Interviewer: The target is a eukaryotic UBC core domain-containing protein, with this sequence: MSGAIVIPRNFKLLEELEASEKGTGDMSVSMGLVDSDDIFLTEWNGSILGPPGTIYDSRLYELRISCGPDYPAVPPVVRFVSKINLSSVNASNGSVDRSLPALANWNRSSTIESVLVGLRQAMNSPQNRRLAQPPEGTMF

The starting design is a 76-residue minibinder: MKKKKKRRKLKKILKNYKKVTRPIYKMQYKAFKEFIEENGDNDGEELQILLDMAQEIMEILEEGFIILEAEVEAAQ

Co-folded model of the target and the binder:
């Protein structure tokens, strides 16, 4: 019964790639394809600069993001490469679970950037901003 | 020796295949955006035909990539 237009997966990811290449100003998150020639636009690198005034301050966190064949109907799979102690992140392997608000409230208009921004916002929360961290530069 | 030369040629073909596929996707995306700007979404049947055609082209290109990638691996 729905007449809603469904945007193809690759169109959405091309838009996100374009936006990532044209980032401006004070960008605290970034993203890009792992392989610039990935025709499926599946595997992405991400990075987050820890917010000032938190235990994460001045640390650069690297992430891997995987957009499956049903993206954006299904959220991406996200994991930290850099070791981190953060709520909604598995302390053993760095995977970001669905309890993160950006993933819990995922919808077709959500983006890879919205997840990265959501993770950075979580770093600022009272719950997380004082959590003892693994040594800087360590990886999962 | 002939196997190494075949593998290098196949890898070059695969690299070029990847390079030409991205512009095709971008062209389809641009055509879609222009259709929406000119017509809005009130012609859903016509828009769905456009999207179905784009999807068919994407499937053909992705199948070609899978075949080429398998040939590169087989020529190791």
């Amino acid at each position: 019964m729905s007449g809603a237009i469904v945007i193809p997966r690759n169109f959405k990811l091309l838009e996100e790639l374009e936006a990532s290449e044209k980032g401006t100003g004070d960008m605290s998150v970034s993203m890009g394809l792992v392989d610039s020639d990935d025709i499926f636009l599946t595997e992405w690198n991400g990075s987050i600069l820890g917010p000032p005034g938190t235990i994460y301050d001045s640390r650069l966190y690297e992430l891997r993001i995987s957009c499956g064949p049903d993206y954006p109907a299904v959220p991406p799979v996200v994991r930290f490469v850099s070791k981190i102690n953060l709520s909604s992140v598995n302390a053993s392997n760095g995977s970001v679970d669905r309890s993160l608000p950006a993933l819990a409230n995922w919808n077709r208009s959500s983006t890879i950037e919205s997840v990265l921004v959501g993770l950075r916002q979580a770093m600022n929360s009272p719950q997380n901003r004082r959590l003892a961290q693994p040594p800087e530069g360590t990886m999962f | 020796m002939k196997k190494k030369k075949k593998r290098r040629k196949l890898k070059k073909i695969l690299k070029n295949y990847k390079k030409v596929t991205r512009p095709i996707y971008k062209m389809q995306y641009k055509a879609f955006k222009e259709f929406i700007e000119e017509n809005g979404d009130n012609d859903g049947e016509e828009l769905q035909i456009l999207l179905d055609m784009a999807q068919e082209i994407m499937e053909i290109l992705e199948e070609g990539f899978i075949i080429l990638e398998a040939e590169v691996e087989a020529a190791q």

How does it sit?

Designer: Two binder helices lie against a target helix and its neighbouring loops. On the first, Lys18 forms a salt bridge with target Asp35, Thr21 and Tyr25 rest on target Ile39, and Tyr29 and Phe32 meet target Phe11. On the second, Leu47 and Leu51 cover target Ile5, while Glu62 and Phe65 lie against target Phe40. All structures and binding outcomes here are computed predictions, not assay measurements.

Interviewer: Which way do the binder substitutions Arg22 to Met and Gln76 to Ala shift predicted affinity?

Designer: Upward, by prediction, so this variant becomes the running best. Arg22 hydrogen-bonds to the backbone of target Ser36, whereas Met22 lies against target Asp37 and Ile39. Binder Tyr29 and Lys33 also gain contacts with target Glu18. Position 76 makes no lasting contact, so methionine's nonpolar packing is the likelier cause, though it is not isolated.

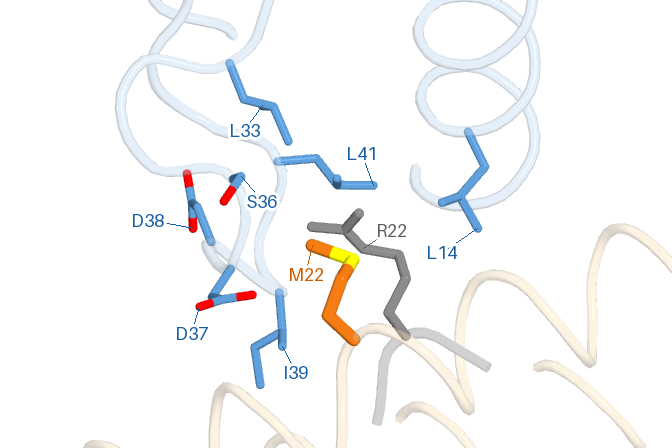
Binder Arg22 to Met near target Ser36, Asp37 and Ile39, with the old side chain gray, the new one orange and target residues blue. The close-ups each come from a single predicted structure, whose polar contacts are dashed; the text counts only contacts that most of the models share.

Interviewer: Does modelled binding rise after Thr21 to Phe?

Designer: No, predicted binding falls sharply, and no reliable bound arrangement emerges. The small threonine fits against target Ile39. Phenylalanine might seem a natural partner for isoleucine, but its ring may need more room than this spot offers. Thr21 stays.

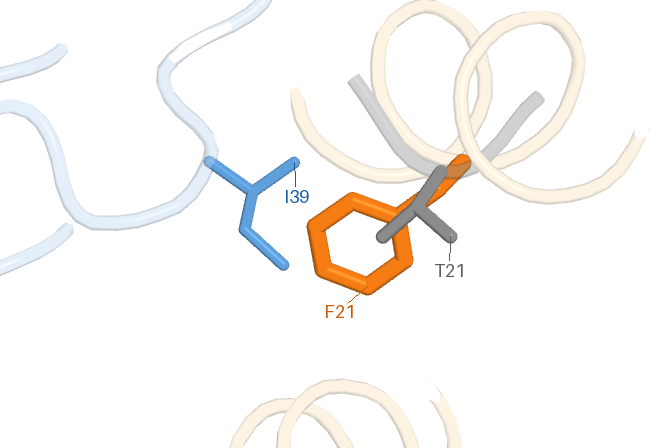
Binder Thr21 to Phe beside target Ile39.

Interviewer: Is a variant with Tyr29 to Asn, Lys33 to Leu, Leu47 to Arg and Ala54 to Leu predicted to be the better binder?

Designer: No, it is predicted to be far worse, and cannot be placed with confidence. It gives up Tyr29's ring over target Phe11, Leu14 and Glu15, and Lys33's salt bridge to target Glu18. It also puts a charge where Leu47 meets target Ile5 and adds bulk near target Phe11. Any of these could hurt.

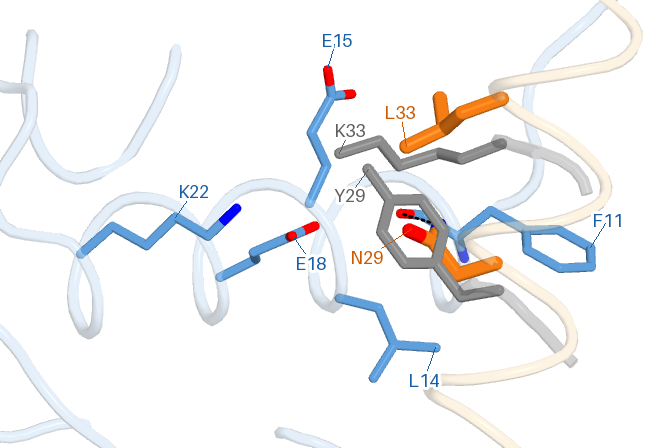
Binder Tyr29 to Asn and Lys33 to Leu, with target Phe11, Leu14, Glu15 and Glu18.

Interviewer: Is the variant with Lys33 to Pro and Gln48 to Leu predicted to bind less well than the running best?

Designer: Yes, much weaker binding is predicted, again without a dependable placement. Lys33 pairs with target Glu18, and Gln48 touches target Ile5. Proline removes the charge and cannot donate the backbone hydrogen bond a helix needs, which makes it my main suspect, although the leucine may contribute.

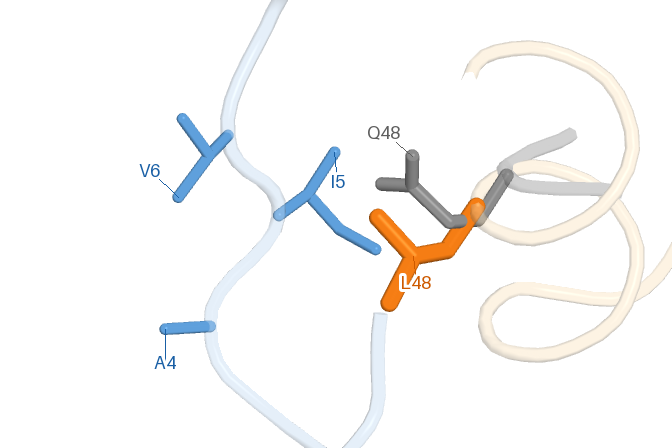
Binder Gln48 to Leu near target Ala4, Ile5 and Val6.

Interviewer: Where does Glu62 to Met move computed affinity?

Designer: Predicted affinity rises, giving a new running best. Both side chains lie against target Phe40, but methionine offers that ring a flexible, nonpolar surface in place of a carboxylate. Removing a negative charge near the target's acidic loop, Asp35 to Asp38, may help too.

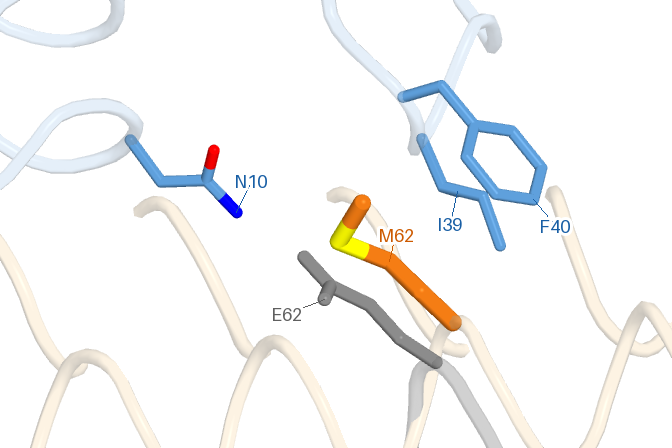
Binder Glu62 to Met, with target Asn10, Ile39 and Phe40.

Interviewer: Does predicted binding increase with Lys19 to Arg and Phe65 to Gln?

Designer: Yes, the model has it increasing, and both are carried forward. Position 19 only grazes target Asp37 either way. Phe65 covers target Ile39 and Phe40; Gln65 keeps the Phe40 contact and hydrogen-bonds to target Asp38. An amide plausibly suits this border between oily and acidic residues, though the two substitutions share the result.

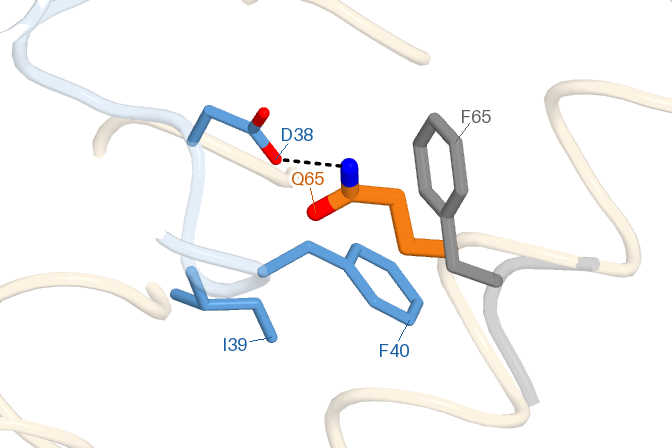
Binder Phe65 to Gln among target Asp38, Ile39 and Phe40.

Interviewer: Are Arg19 to Lys, Tyr25 to Thr, Ile36 to Met and Asp41 to Gln predicted to make a better binder?

Designer: No, a far worse one is predicted, with no trustworthy docking. Binder positions 19, 36 and 41 make little or no contact. Tyr25, however, spans target Asn10, Leu14 and Ile39, hydrogen-bonding to Asn10 and the Ile39 backbone. Threonine is probably too short to bridge the target's helix and loop.

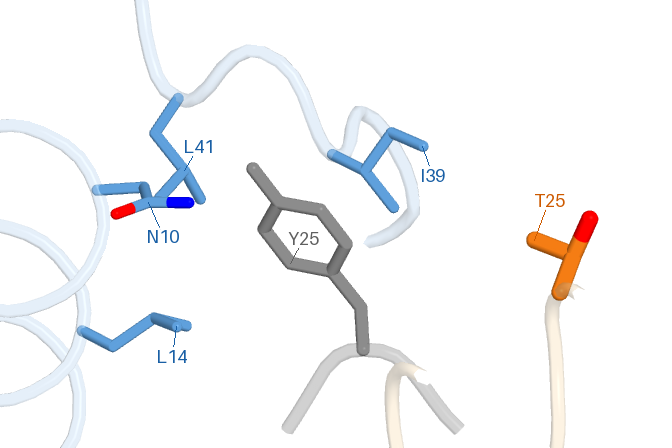
Binder Tyr25 to Thr, laid onto the earlier design's pose, with target Asn10, Leu14, Ile39 and Leu41.

Interviewer: Is Tyr29 to Phe with Ala54 to Ser expected to bind less well than the running best?

Designer: Yes, weaker binding is predicted, so the pair is dropped. Phe29 meets the same target residues as the tyrosine, Phe11, Leu14 and Glu15, and Ser54 sits against target Phe11 a little more than alanine does. These contacts do not explain the decline.

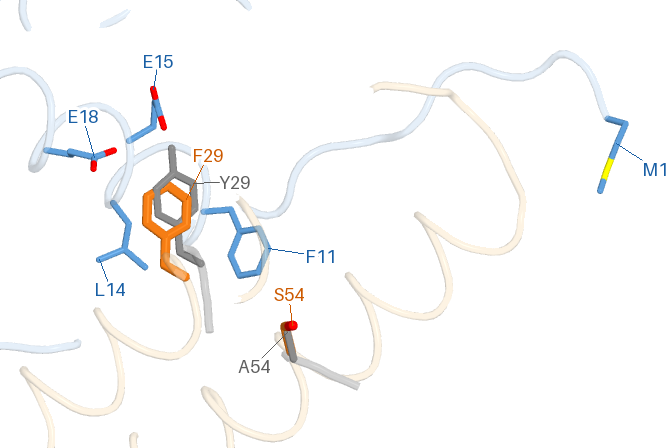
Binder Tyr29 to Phe and Ala54 to Ser, with target Phe11, Leu14, Glu15 and Glu18.

Interviewer: In which direction do Tyr25 to Met, Tyr29 to Phe, Lys30 to Gln and Phe32 to Tyr take modelled affinity?

Designer: Upward in the prediction, and all four enter the running best. Met25 loses the tyrosine's hydrogen bonds but keeps target Asn10, Leu14 and Ile39 and adds Leu41, suggesting that reach and packing matter more than the hydroxyl. Phe29 extends to target Glu18, Tyr32 stays on target Phe11, and Gln30 has no steady partner. Phe29 has now appeared in both a loss and a gain, so its own effect is unresolved.

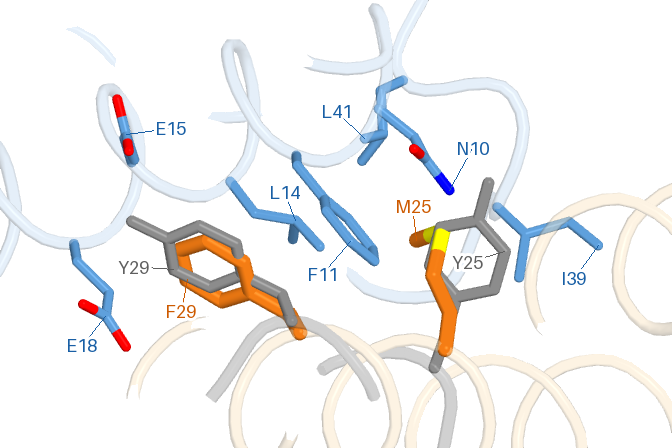
Binder Tyr25 to Met and Tyr29 to Phe, with target Asn10, Phe11, Leu14, Glu18, Ile39 and Leu41.

Interviewer: Does predicted binding rise after Lys18 to Arg, Lys26 to Val, Phe29 to Trp and Leu47 to Phe?

Designer: No, computed binding falls steeply. Arg18 keeps the salt bridge to target Asp35 but leaves Asp37, and the short Val26 scarcely reaches target Leu14, which lysine lies against. Trp29 and Phe47 keep their predecessors' partners, so the extra bulk brings no new ones. Binder Met58 also loses target Ile39. The blame cannot be divided.

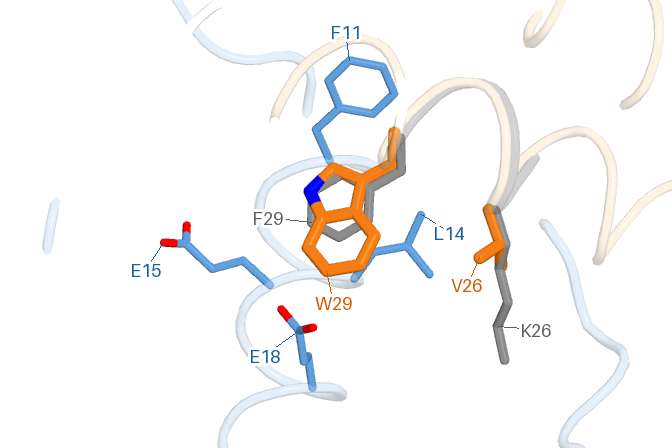
Binder Phe29 to Trp and Lys26 to Val, with target Phe11, Leu14, Glu15 and Glu18.

Interviewer: Is the variant with Lys18 to Arg, Thr21 to Tyr, Leu47 to Gln and Ala54 to Gln predicted to be better?

Designer: No, it is predicted to be far worse. This time Arg18 misses the salt bridge to target Asp35. Tyr21 still touches target Ile39, but binder Met58 and Met62 lose it, which would fit a ring at 21 crowding the interface. The glutamines also set polar groups against target Ile5 and Phe11, where nonpolar ones would usually suit.

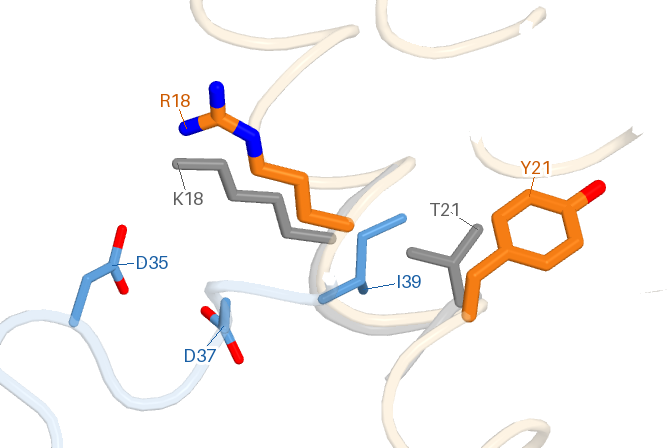
Binder Lys18 to Arg and Thr21 to Tyr, with target Asp35, Asp37 and Ile39.

Interviewer: Is weaker binding predicted with Lys26 to Leu, Phe29 to Val, Lys33 to Asn and Met62 to Leu?

Designer: Yes, modelled binding is much weaker. Leu26 adds target Glu18 to its Leu14 contact, and Leu62 retains target Ile39 and Phe40. But Val29 no longer reaches target Glu18, Asn33 forfeits the salt bridge to it, and binder Met25 slips off target Asn10 and Leu41. Shortening positions 29 and 33 may loosen the hold on the target helix.

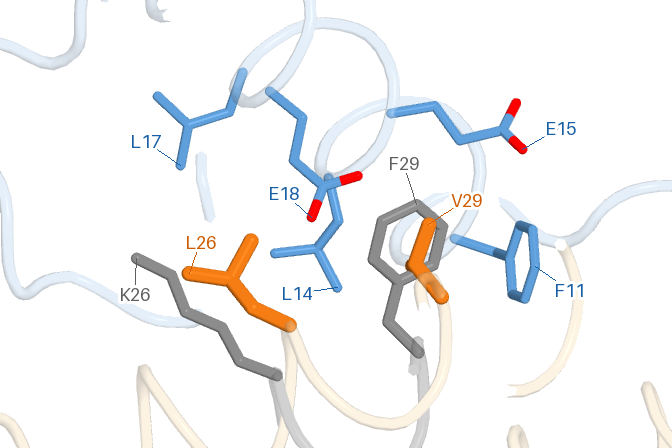
Binder Phe29 to Val and Lys26 to Leu, with target Phe11, Leu14, Glu15 and Glu18.

Interviewer: Which way does Lys3 to His shift computed affinity?

Designer: Neither way; predicted affinity is about unchanged, and the running best stays. Position 3 lies at the start of the binder's first helix, where neither side chain keeps any contact with the target.

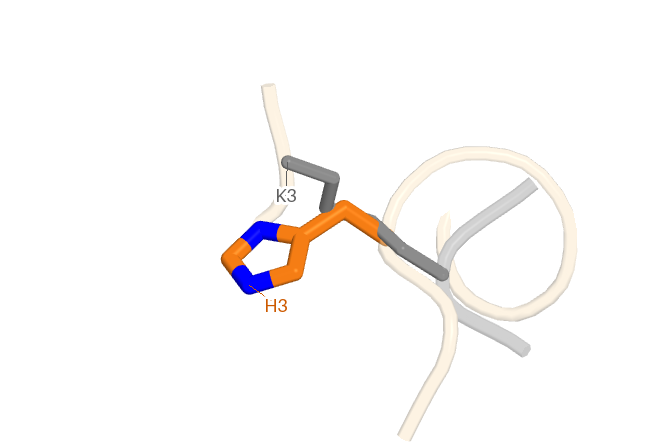
Binder Lys3 to His, with no target residue close enough to draw.

Interviewer: Does modelled binding improve after Lys18 to Ala?

Designer: No, it is predicted to fall. Alanine still touches target Asp37 but cannot form the salt bridge with target Asp35. Binder Gln65 also loses its hydrogen bond to target Asp38, and Met58 its contact with target Ile39. Since this substitution comes alone, it is good evidence that the lysine helps, probably by anchoring the acidic loop.

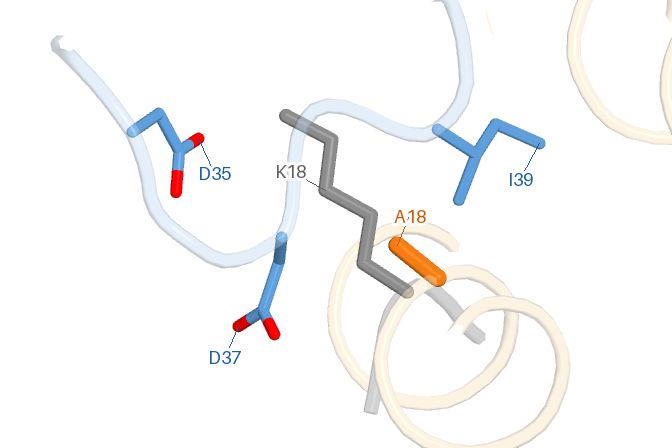
Binder Lys18 to Ala, with target Asp35, Asp37 and Ile39.

Interviewer: Are Lys9 to Arg and Ala54 to Ser predicted to give the better binder?

Designer: No, the prediction is comparable, and neither is kept. Position 9 has no stable target contact, and serine, like alanine, only brushes target Phe11. A small residue seems tolerated at 54, so serine is not an obvious explanation for the earlier decline alongside Phe29, though the surrounding residues now differ.

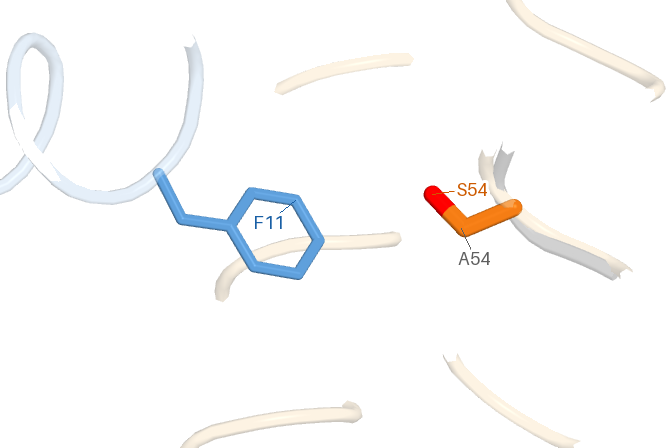
Binder Ala54 to Ser near target Phe11.

Interviewer: Is poorer binding expected with Lys26 to Phe, Phe29 to Tyr, Ala54 to Leu and Gln65 to His?

Designer: Yes, far poorer binding is predicted. Phe26 stays on target Leu14, Tyr29 adds a hydrogen bond to target Glu18, and Leu54 presses on target Phe11. However, His65 trades the bond to target Asp38 for contact with Ile39, and binder Met25 loses target Asn10, Leu14 and Leu41. The added bulk may displace that central methionine.

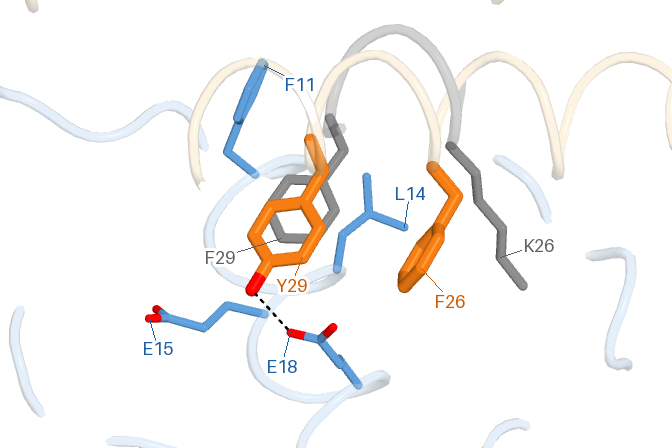
Binder Phe29 to Tyr and Lys26 to Phe, with target Phe11, Leu14, Glu15 and Glu18.

Interviewer: How does computed affinity move with Lys18 to Ala and Gly44 to Lys?

Designer: Downward, by prediction. The salt bridge to target Asp35 disappears again, along with binder Gln65's bond to target Asp38. Lys44 only skims target Gly3 and Ile5, adding little to glycine's faint contact with Ile5. The result resembles Ala18 alone, with no sign of compensation.

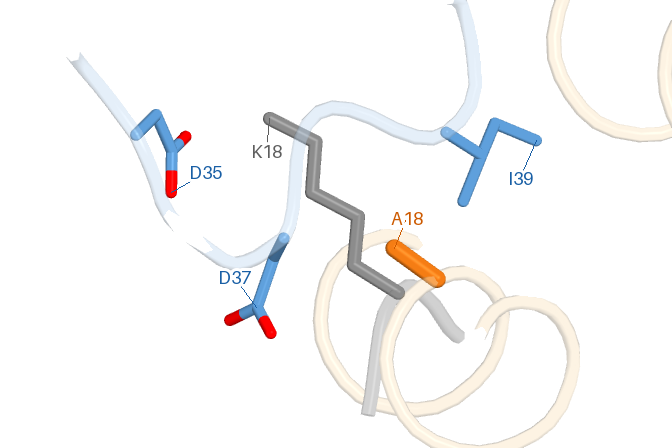
Binder Lys18 to Ala, shown with target Asp35, Asp37 and Ile39.

Interviewer: Which design is best overall?

Designer: The variant that introduces Met25, Phe29, Gln30 and Tyr32, while inheriting Arg19, Met22, Met62, Gln65 and Ala76. It is predicted to bind far better than the start, with a confidently modelled interface. Its sequence is: MKKKKKRRKLKKILKNYKRVTMPIMKMQFQAYKEFIEENGDNDGEELQILLDMAQEIMEILMEGQIILEAEVEAAA

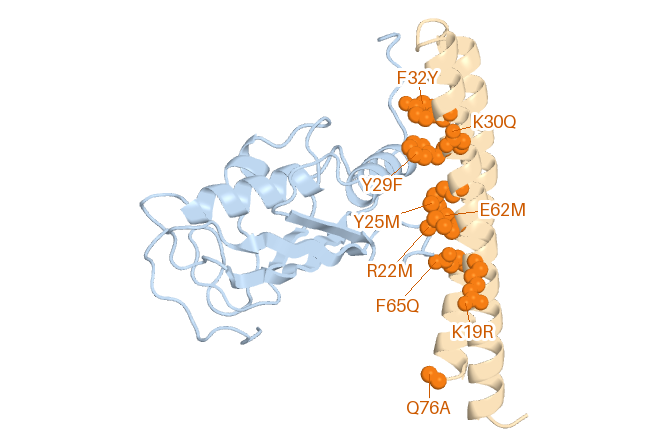
The final complex, with the target pale blue, the binder pale orange and side chains that differ from the start as orange spheres.

Interviewer: What does this target want from a binder?

Designer: The predictions favor flexible nonpolar packing around target Ile39 and Phe40, supplied by binder Met22, Met25, Met58 and Met62, with a small threonine at 21. They favor aromatic rings at binder positions 29 and 32 against target Phe11, and retain Leu47 and Leu51 over target Ile5 and Pro8. Around that core, binder Lys18 pairs with target Asp35, Lys33 with target Glu18, and Gln65 with target Asp38.

The clearest evidence, from single substitutions, supports methionine at 62 and argues against phenylalanine at 21 or removing the lysine at 18. More tentatively, since these changes come in groups, the predictions favor avoiding short side chains at 25 and 29, large ones at 54, polar ones at 47 and proline within the first helix.